Mutating a minibinder against MazG nucleotide pyrophosphohydrolase

A phenylalanine on one helix of the target, MazG nucleotide pyrophosphohydrolase from Eubacteriales, lies against the second helix of a 75-residue minibinder. Around it stretches a largely helical, hydrophobic site, interspersed with charged side chains. Every structure and outcome here is computed, so the verdicts reflect predictions and not measured affinities.

Target sequence: MKKLNGKHVFQMAKIIKEANLKDELGDIIRKYQKSDKEGQEIDIEGAGVDAIMTVVACCGDDRVEQRIYDLLDDVFGKKFAEMELDEIAESFKELAQKNNLLSFFKSAGLLKQ

Starting binder sequence: SDDEVRRILRRKGRAVGRALIVVNEIIKNNNDDDEDSEEVELAALAALLFEILIAIFEFVVEVRELLRRRRRRRQ

Backbone model:
């Protein structure tokens, strides 16, 4: 399994652009950001489910699906389509542990401030 | 039952929701008019996409395990 690198970021950028995920996920973020500013309790679970369903819907586009497979094939170093579901889940856990991407980006954003 | 599947989905939704909040904080702190802001926003969205993919496949695995247990009880 590879650590994430610049090639993978570029591959993810293509997925985000082709699936219009910037707008789709941005709308979800803005909806829940507005609720927070109004002092309402944020429906964290609802926001997350909306995001999950948005990405699932994007996988119905064959071009987006293929780009996801290409990304995962390269990251995992094996054919994603041939992996069993248990293997897939374990591989994603390993990837998340090795990269800790959201914590890294949060720290980088705070340092820029 | 449908309640058990719904509980699994809500747990995955909570994990993704926390990632959404982190991504919102990163984007909000990044000043939208800066050329570097597009790279940071893209990196944050890419990290979010991975968290969502993790949640999707973990959900599928847990539902498969739930259904496997139900079939064993009906033998």
């Amino acid at each position: 399994m590879k650590k994430l690198n610049g090639k993978h970021v570029f591959q993810m950028a293509k997925i985000i652009k082709e699936a219009n995920l910037k707008d789709e996920l941005g709308d979800i973020i803005r909806k829940y950001q507005k609720s927070d500013k109004e002092g309402q309790e944020i429906d964290i679970e609802g926001a997350g489910v909306d995001a999950i369903m948005t990405v699932v819907a994007c996988c119905g586009d064959d071009r987006v699906e293929q780009r996801i497979y290409d990304l995962l094939d390269d990251v995992f170093g094996k054919k994603f389509a041939e992996m069993e579901l248990d293997e897939i889940a374990e591989s994603f856990k390993e990837l998340a542990q090795k990269n800790n991407l959201l914590s890294f980006f949060k720290s980088a954003g705070l340092l820029k401030q | 039952s449908d309640d058990e599947v719904r509980r699994i989905l809500r747990r995955k939704g909570r994990a993704v929701g926390r990632a959404l909040i982190v991504v919102n904080e990163i984007i909000k702190n990044n000043n939208d008019d800066d050329e570097d802001s597009e790279e940071v926003e893209l990196a944050a969205l890419a990290a979010l996409l991975f968290e969502i993919l993790i949640a999707i496949f973990e959900f599928v695995v847990e539902v498969r395990e739930l259904l496997r247990r139900r079939r064993r009880r009906r033998q």

That phenylalanine is target Phe92, and it starts out touching binder Leu53, Ile54 and Phe57. The binder's first helix meets another stretch of the site, including target Ile29, Ile44 and Val49. Each round makes mutations in the parent, the best binder so far. The target never changes.

Round 1. Once Ile21Leu + Asn29Ser is in the sequence, affinity is predicted to be about the same. On the first helix, leucine rests against target Ile44 just as isoleucine does, and serine gives up only a glancing contact with target Gln113. The starting design remains the parent.

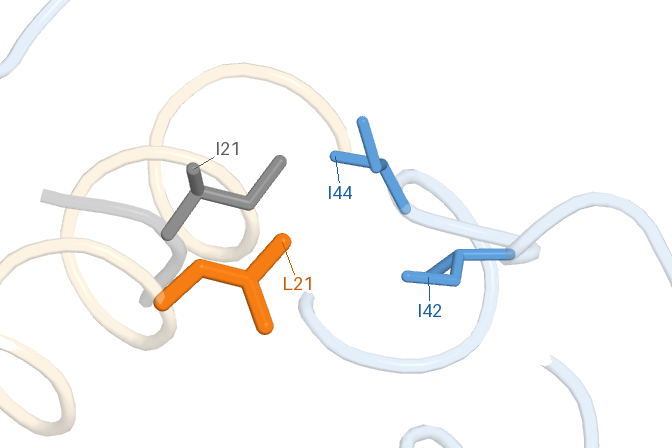
Ile21Leu beside target Ile42 and Ile44, with the old side chain gray, the new one orange and target residues blue. Here and below, any dashes link polar atoms that lie close in one sampled model; the discussion ignores those that don't recur across predictions.

Round 2. It would seem that Asn24Tyr + Glu51Tyr + Leu53Met leaves predicted affinity higher. Binder Asn24 touches target Ile29 and Gln33, whereas tyrosine lies against target Leu25, Gly26 and Ile29 and hydrogen-bonds to the backbone of target Lys22 and Gly26. On the second helix, binder Tyr51 keeps target Leu102 and adds Phe105, while binder Met53 stays on target Phe92. Aromatic rings plausibly suit these nonpolar patches better than the polar groups they replace, but the whole binder also shifts, and no single mutation can take the credit. This variant becomes the parent.

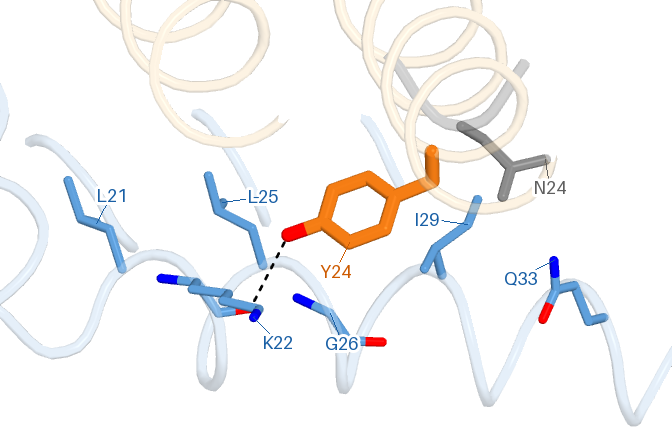
Asn24Tyr with target Lys22, Leu25, Gly26, Ile29 and Gln33.

Round 3. Looking at Gly17Leu + Glu41Lys + Glu58Asp, the computed binding verdict is strongly unfavorable. Binder Gly17 only grazes target Ile44 and Gly48; leucine presses on target Tyr32, Ile44 and Ala47, while binder Ile21 loses target Ile44, which suggests crowding. At binder position 41, a salt bridge to target Lys22 gives way to neighboring positive charges. A new salt bridge from binder Asp58 to target Lys93 does not rescue the combination, and the parent stays.

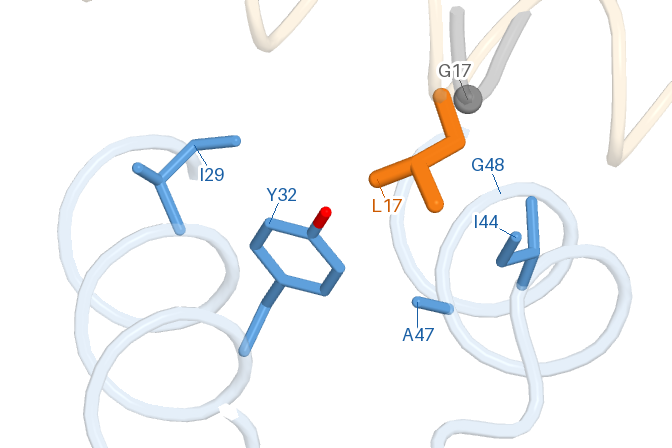
Gly17Leu with target Tyr32, Ile44, Ala47 and Gly48.

Round 4. For the Lys12Arg + Gly13Leu + Arg64Asn variant, modelled binding deteriorates sharply. Binder Gly13 skims the target helix around Gly48. Leucine there contacts target Glu45 and Val49, but binder Leu9 loses Val49 and binder Arg14 loses its salt bridge to Glu45, as though the added bulk displaces them. Binder Asn64 also forfeits the salt bridge to target Asp86, and position 12 loses a faint touch on target Ile52. None is kept.

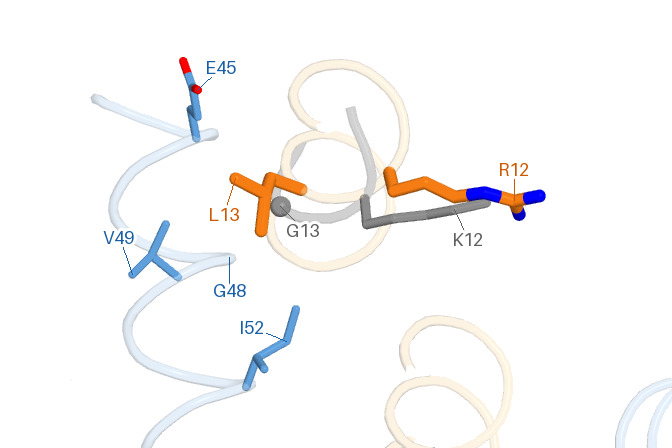
Gly13Leu and Lys12Arg with target Glu45, Gly48, Val49 and Ile52.

Round 5. Once Gly13Tyr + Leu49Asn is in the sequence, affinity is expected to be much lower. Tyrosine reaches target Val49 and Ile52, and again binder Leu9 loses Val49, hinting that position 13 has little room. Binder Leu49 lies against target Leu21 and Val55; asparagine touches target Met12 instead, and burying its polar amide is probably costly. The parent stands.

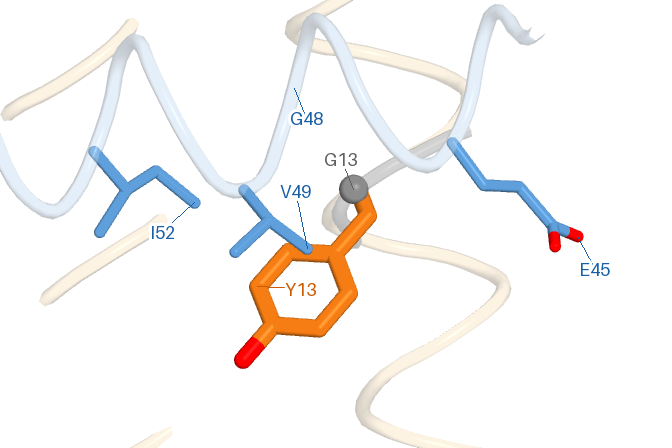
Gly13Tyr with target Glu45, Gly48, Val49 and Ile52.

Round 6. It would seem that Lys12Phe + Tyr24Trp + Ala47Val leaves predicted affinity about where it was. Tryptophan keeps target Gly26 and Ile29 but lacks tyrosine's backbone hydrogen bonds. Binder Val47 adds target Phe104 to the existing Phe105 contact, and binder Phe12 only brushes target Ile52, as lysine does. Either those hydrogen bonds matter little or gains offset losses. The parent is unchanged.

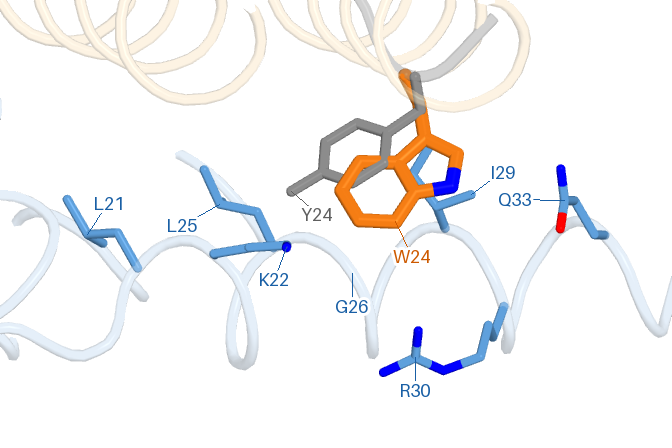
Tyr24Trp with target Lys22, Leu25, Gly26 and Ile29.

Round 7. Looking at Ala46Trp + Tyr51Phe + Ile56Leu, the predicted binding verdict is unfavorable. Binder Ala46 touches target Met12, and tryptophan spreads onto target Val9 and Ile16 too, possibly more bulk than fits comfortably. Without its hydroxyl, the ring at binder position 51 leaves target Leu102 and Phe105 for Leu111. Binder Leu56 keeps target Val56 but trades Val55 for Ile52. Any of these could be responsible, and all are dropped.

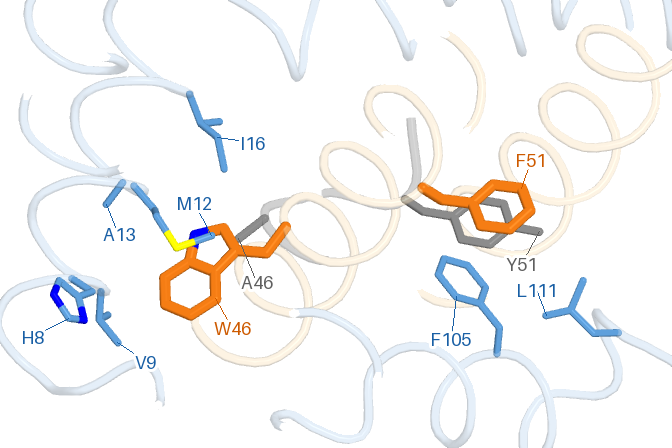
Ala46Trp and Tyr51Phe with target Val9, Met12, Ile16, Phe105 and Leu111.

Round 8. For the Tyr24His + Ala43Leu variant, computed binding persists essentially unchanged. Histidine stays on target Ile29 and exchanges the backbone hydrogen bonds for one to target Gln33, so binder position 24 appears to accept various rings. Neither alanine nor leucine at binder position 43 holds a stable contact with the target. The parent is retained.

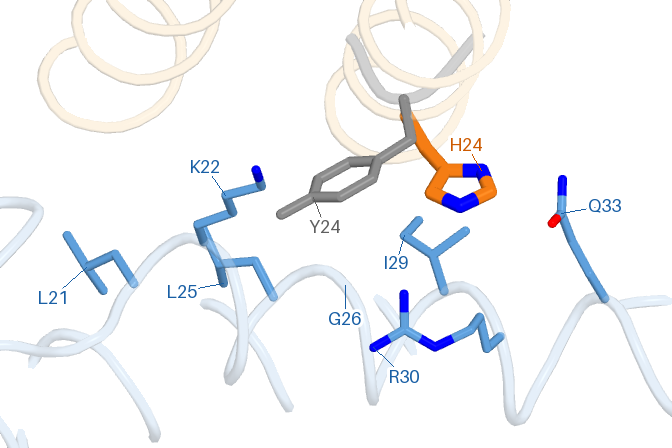
Tyr24His with target Lys22, Gly26, Ile29 and Gln33.

Round 9. Once Lys12His + Ala47Lys + Ile54Leu is in the sequence, affinity is predicted to be higher. Where binder Ala47 reaches only target Phe105, lysine lies along target Leu101, Phe104 and Phe105. Lysine is charged only at its tip, and its hydrocarbon stem can cover nonpolar surface. Binder Leu54 keeps target Phe92 and adds Lys93, while binder His12 still just grazes target Ile52. Binder Phe50 also regains target Leu71, a contact lost in round 2. Better packing along the second helix is a reasonable inference, and all three mutations enter the parent.

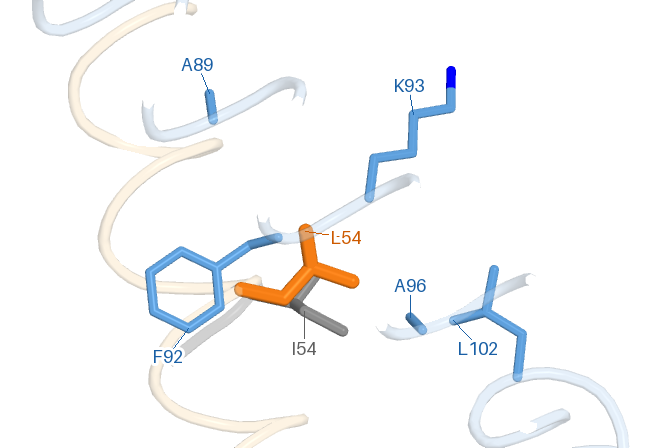
Ile54Leu with target Ala89, Phe92, Lys93 and Ala96.

Round 10. It would seem that Leu20Gln + Leu42Lys + Ala46Lys leaves modelled affinity far lower. Binder Leu20 sits on target Ile28 and Ile29; glutamine turns to target Ala47 and hydrogen-bonds to the backbone of Gly48. Binder Lys42 loses leucine's hold on target Val9 and Ala13, and binder Lys46 brings a charge beside target Val9 and Met12. Binder Tyr24 loses its backbone hydrogen bonds too. These greasy patches probably repay little of the cost of stripping water from polar groups. The parent stays.

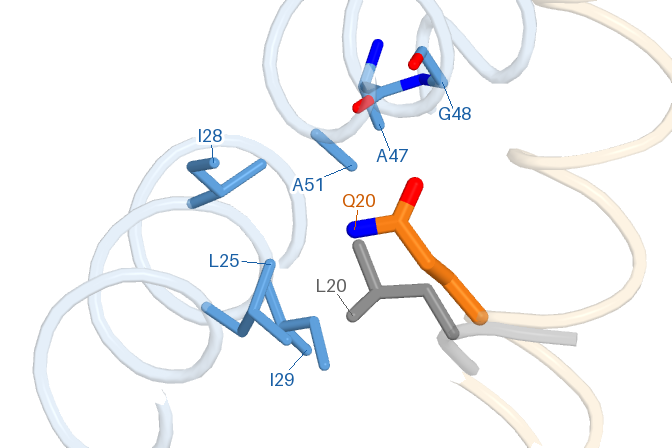
Leu20Gln with target Ile28, Ile29, Ala47 and Gly48.

Round 11. Looking at Val22Ala + Met53Trp, the computed binding verdict is neutral. Tryptophan keeps methionine's contact with target Phe92 and extends to target Met12, Cys59, Ile68 and Leu71. Meanwhile binder Phe50 loses target Leu71, and binder Ala22 keeps target Ala108 but lets go of Phe105. There seems to be room for a large ring at binder position 53, yet the pair brings no net gain and is not kept.

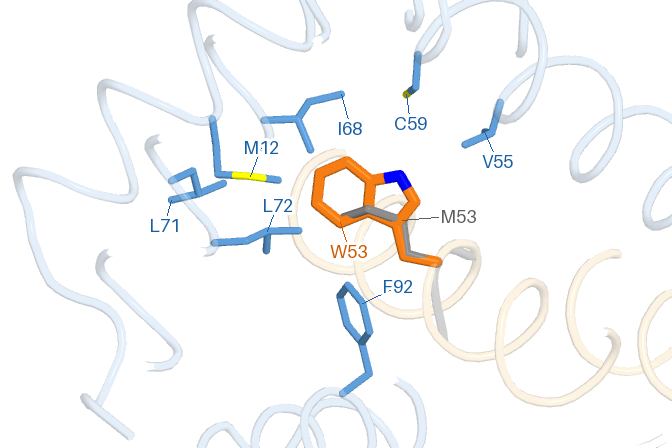
Met53Trp with target Met12, Cys59, Ile68, Leu71 and Phe92.

Round 12. For the Glu41Lys + Phe50Tyr + Arg64Leu variant, predicted binding deteriorates. Binder Lys41 again faces the like charge of target Lys22, and binder Leu64 exchanges the salt bridge with target Asp86 for a faint touch on Leu85. Binder Tyr50 keeps target Phe92 and Leu95 and gains Leu101, but loses Leu4, Met12 and Leu71, perhaps because its hydroxyl suits that nonpolar pocket poorly. Each mutation is a plausible culprit, and the parent stands.

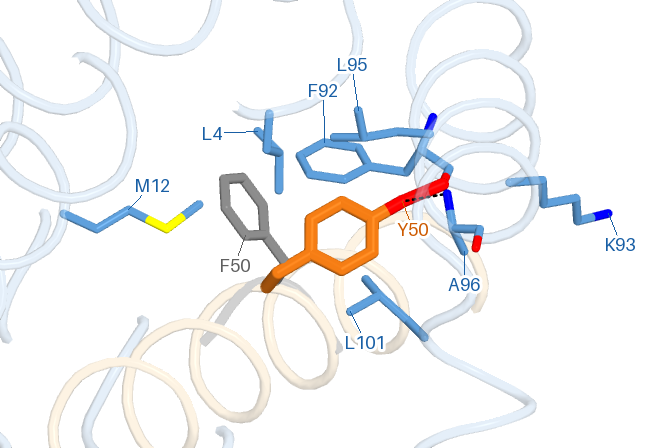
Phe50Tyr with target Leu4, Met12, Phe92, Leu95 and Leu101.

Round 13. Once Ile21Phe + Glu25Asp + Lys47Ala is in the sequence, expected affinity is roughly unchanged. Binder Phe21 adds target Ile42 to the Ile44 contact, and binder Asp25 preserves glutamate's salt bridge with target Lys112. Alanine at binder position 47 gives up target Leu101 and Phe104, keeping Phe105. A gain in one place may cancel a loss in another, and the parent is retained.

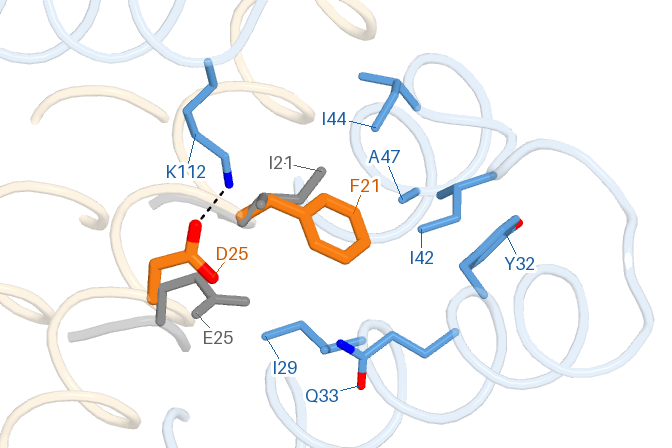
Ile21Phe and Glu25Asp with target Ile42, Ile44 and Lys112.

Round 14. It would seem that Gly13Arg + Leu48Arg leaves predicted affinity much lower. In the parent, binder Gly13 skims the target around Gly48, and binder Leu48 lightly touches target Leu25 and Phe105. The variant cannot be placed reliably on the target, so there are no new contacts to interpret. Long, charged side chains may simply fit these spots badly. Both are discarded.

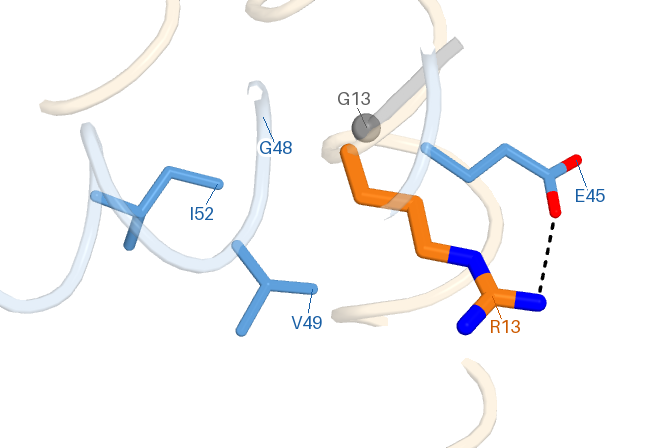
Gly13Arg with target Glu45, Gly48, Val49 and Ile52.

Round 15. Looking at Ile21Phe + Ala46Thr, the modelled binding verdict is favorable. Binder Ile21 touches only target Ile44, whereas phenylalanine here spans target Ile29, Gln33, Ile42 and Ile44. Threonine stays on target Met12 as alanine does, and nearby binder Leu49 gains target Ile16. Some contacts go, including the hydrogen bond from binder Tyr24 to target Lys22. The ring's broader reach is an appealing explanation, but Ile21Phe also appears in the neutral round 13, so its companions seem to matter. Both mutations pass into the parent.

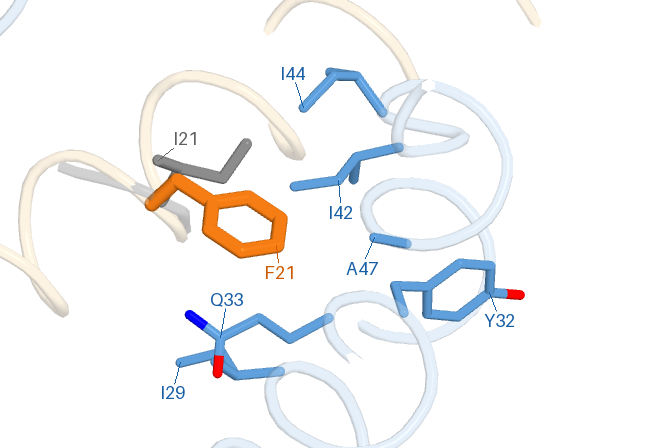
Ile21Phe with target Ile29, Gln33, Ile42 and Ile44.

Round 16. For the Asn31Lys + Val60Leu variant, binding is predicted to persist much as before. Binder position 31 lies in a loop and makes no lasting target contact with either side chain. Binder Leu60 rests on target Leu85 as valine does, a conservative exchange. The parent stays.

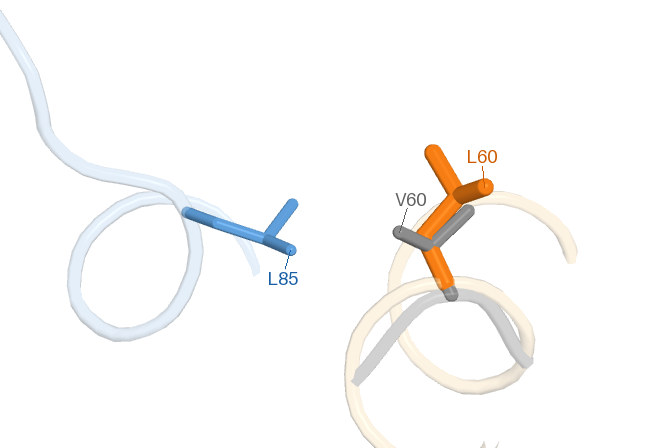
Val60Leu with target Leu85.

Round 17. Once Phe21Ile + Thr46Phe is in the sequence, computed affinity is lower. Isoleucine keeps target Ile44 and picks up Lys112, but surrenders Ile29, Gln33 and Ile42. Binder Phe46 reaches target Leu4 as well as Met12, while binder Leu42 loses target Val9 and binder Leu49 loses target Ile16. Removing one ring and crowding in another could both contribute, and neither mutation is kept.

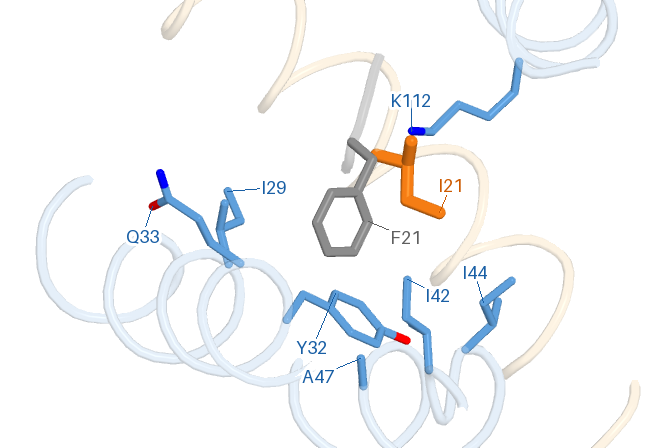
Phe21Ile with target Ile29, Gln33, Ile42, Ile44 and Lys112.

The best design overall is the parent from round 15, predicted to bind far better than the starting binder. It carries Lys12His + Ile21Phe + Asn24Tyr + Ala46Thr + Ala47Lys + Glu51Tyr + Leu53Met + Ile54Leu, and its interface is modelled with confidence.

Final binder sequence: SDDEVRRILRRHGRAVGRALFVVYEIIKNNNDDDEDSEEVELAALTKLLFYIMLAIFEFVVEVRELLRRRRRRRQ

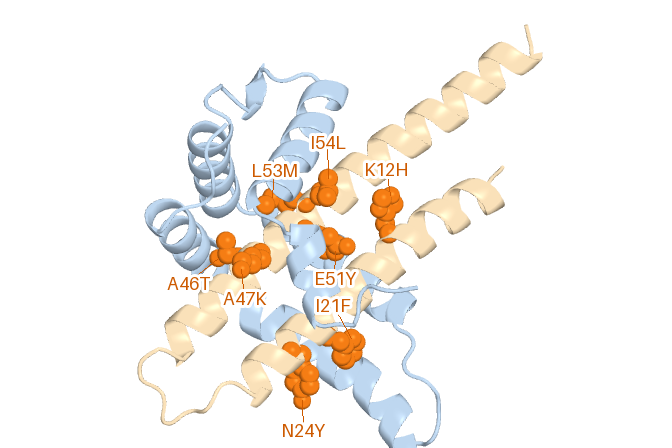
The whole final complex, with the target pale blue, the binder pale orange and side chains that differ from the start as orange spheres.

For this target, the predictions favor a broad hydrophobic face across both binder helices. On the second helix, that means Phe50 in the pocket of target Leu4, Met12, Leu71, Phe92 and Leu95, with Met53, Leu54 and Phe57 gathered around target Phe92 and nonpolar side chains at binder positions 42, 49, 52 and 56. The patch around target Phe105 suits a long side chain at binder position 47 and tyrosine at 51. On the first helix, the predictions favor leucine at 20 and aromatic rings at 21 and 24, around target Ile29. They also favor keeping the salt bridges from binder Glu41 to target Lys22 and from binder Arg64 to target Glu84 and Asp86.

Small residues appear to have their place too: glycine at binder positions 13 and 17, and alanine or threonine at 46. The predictions disfavor variants with bulk at those positions, polar or charged replacements for binder Leu20, Leu42 or Leu49, or a positive charge facing target Lys22. Because the mutations always come in groups, each of these preferences is an inference from combinations.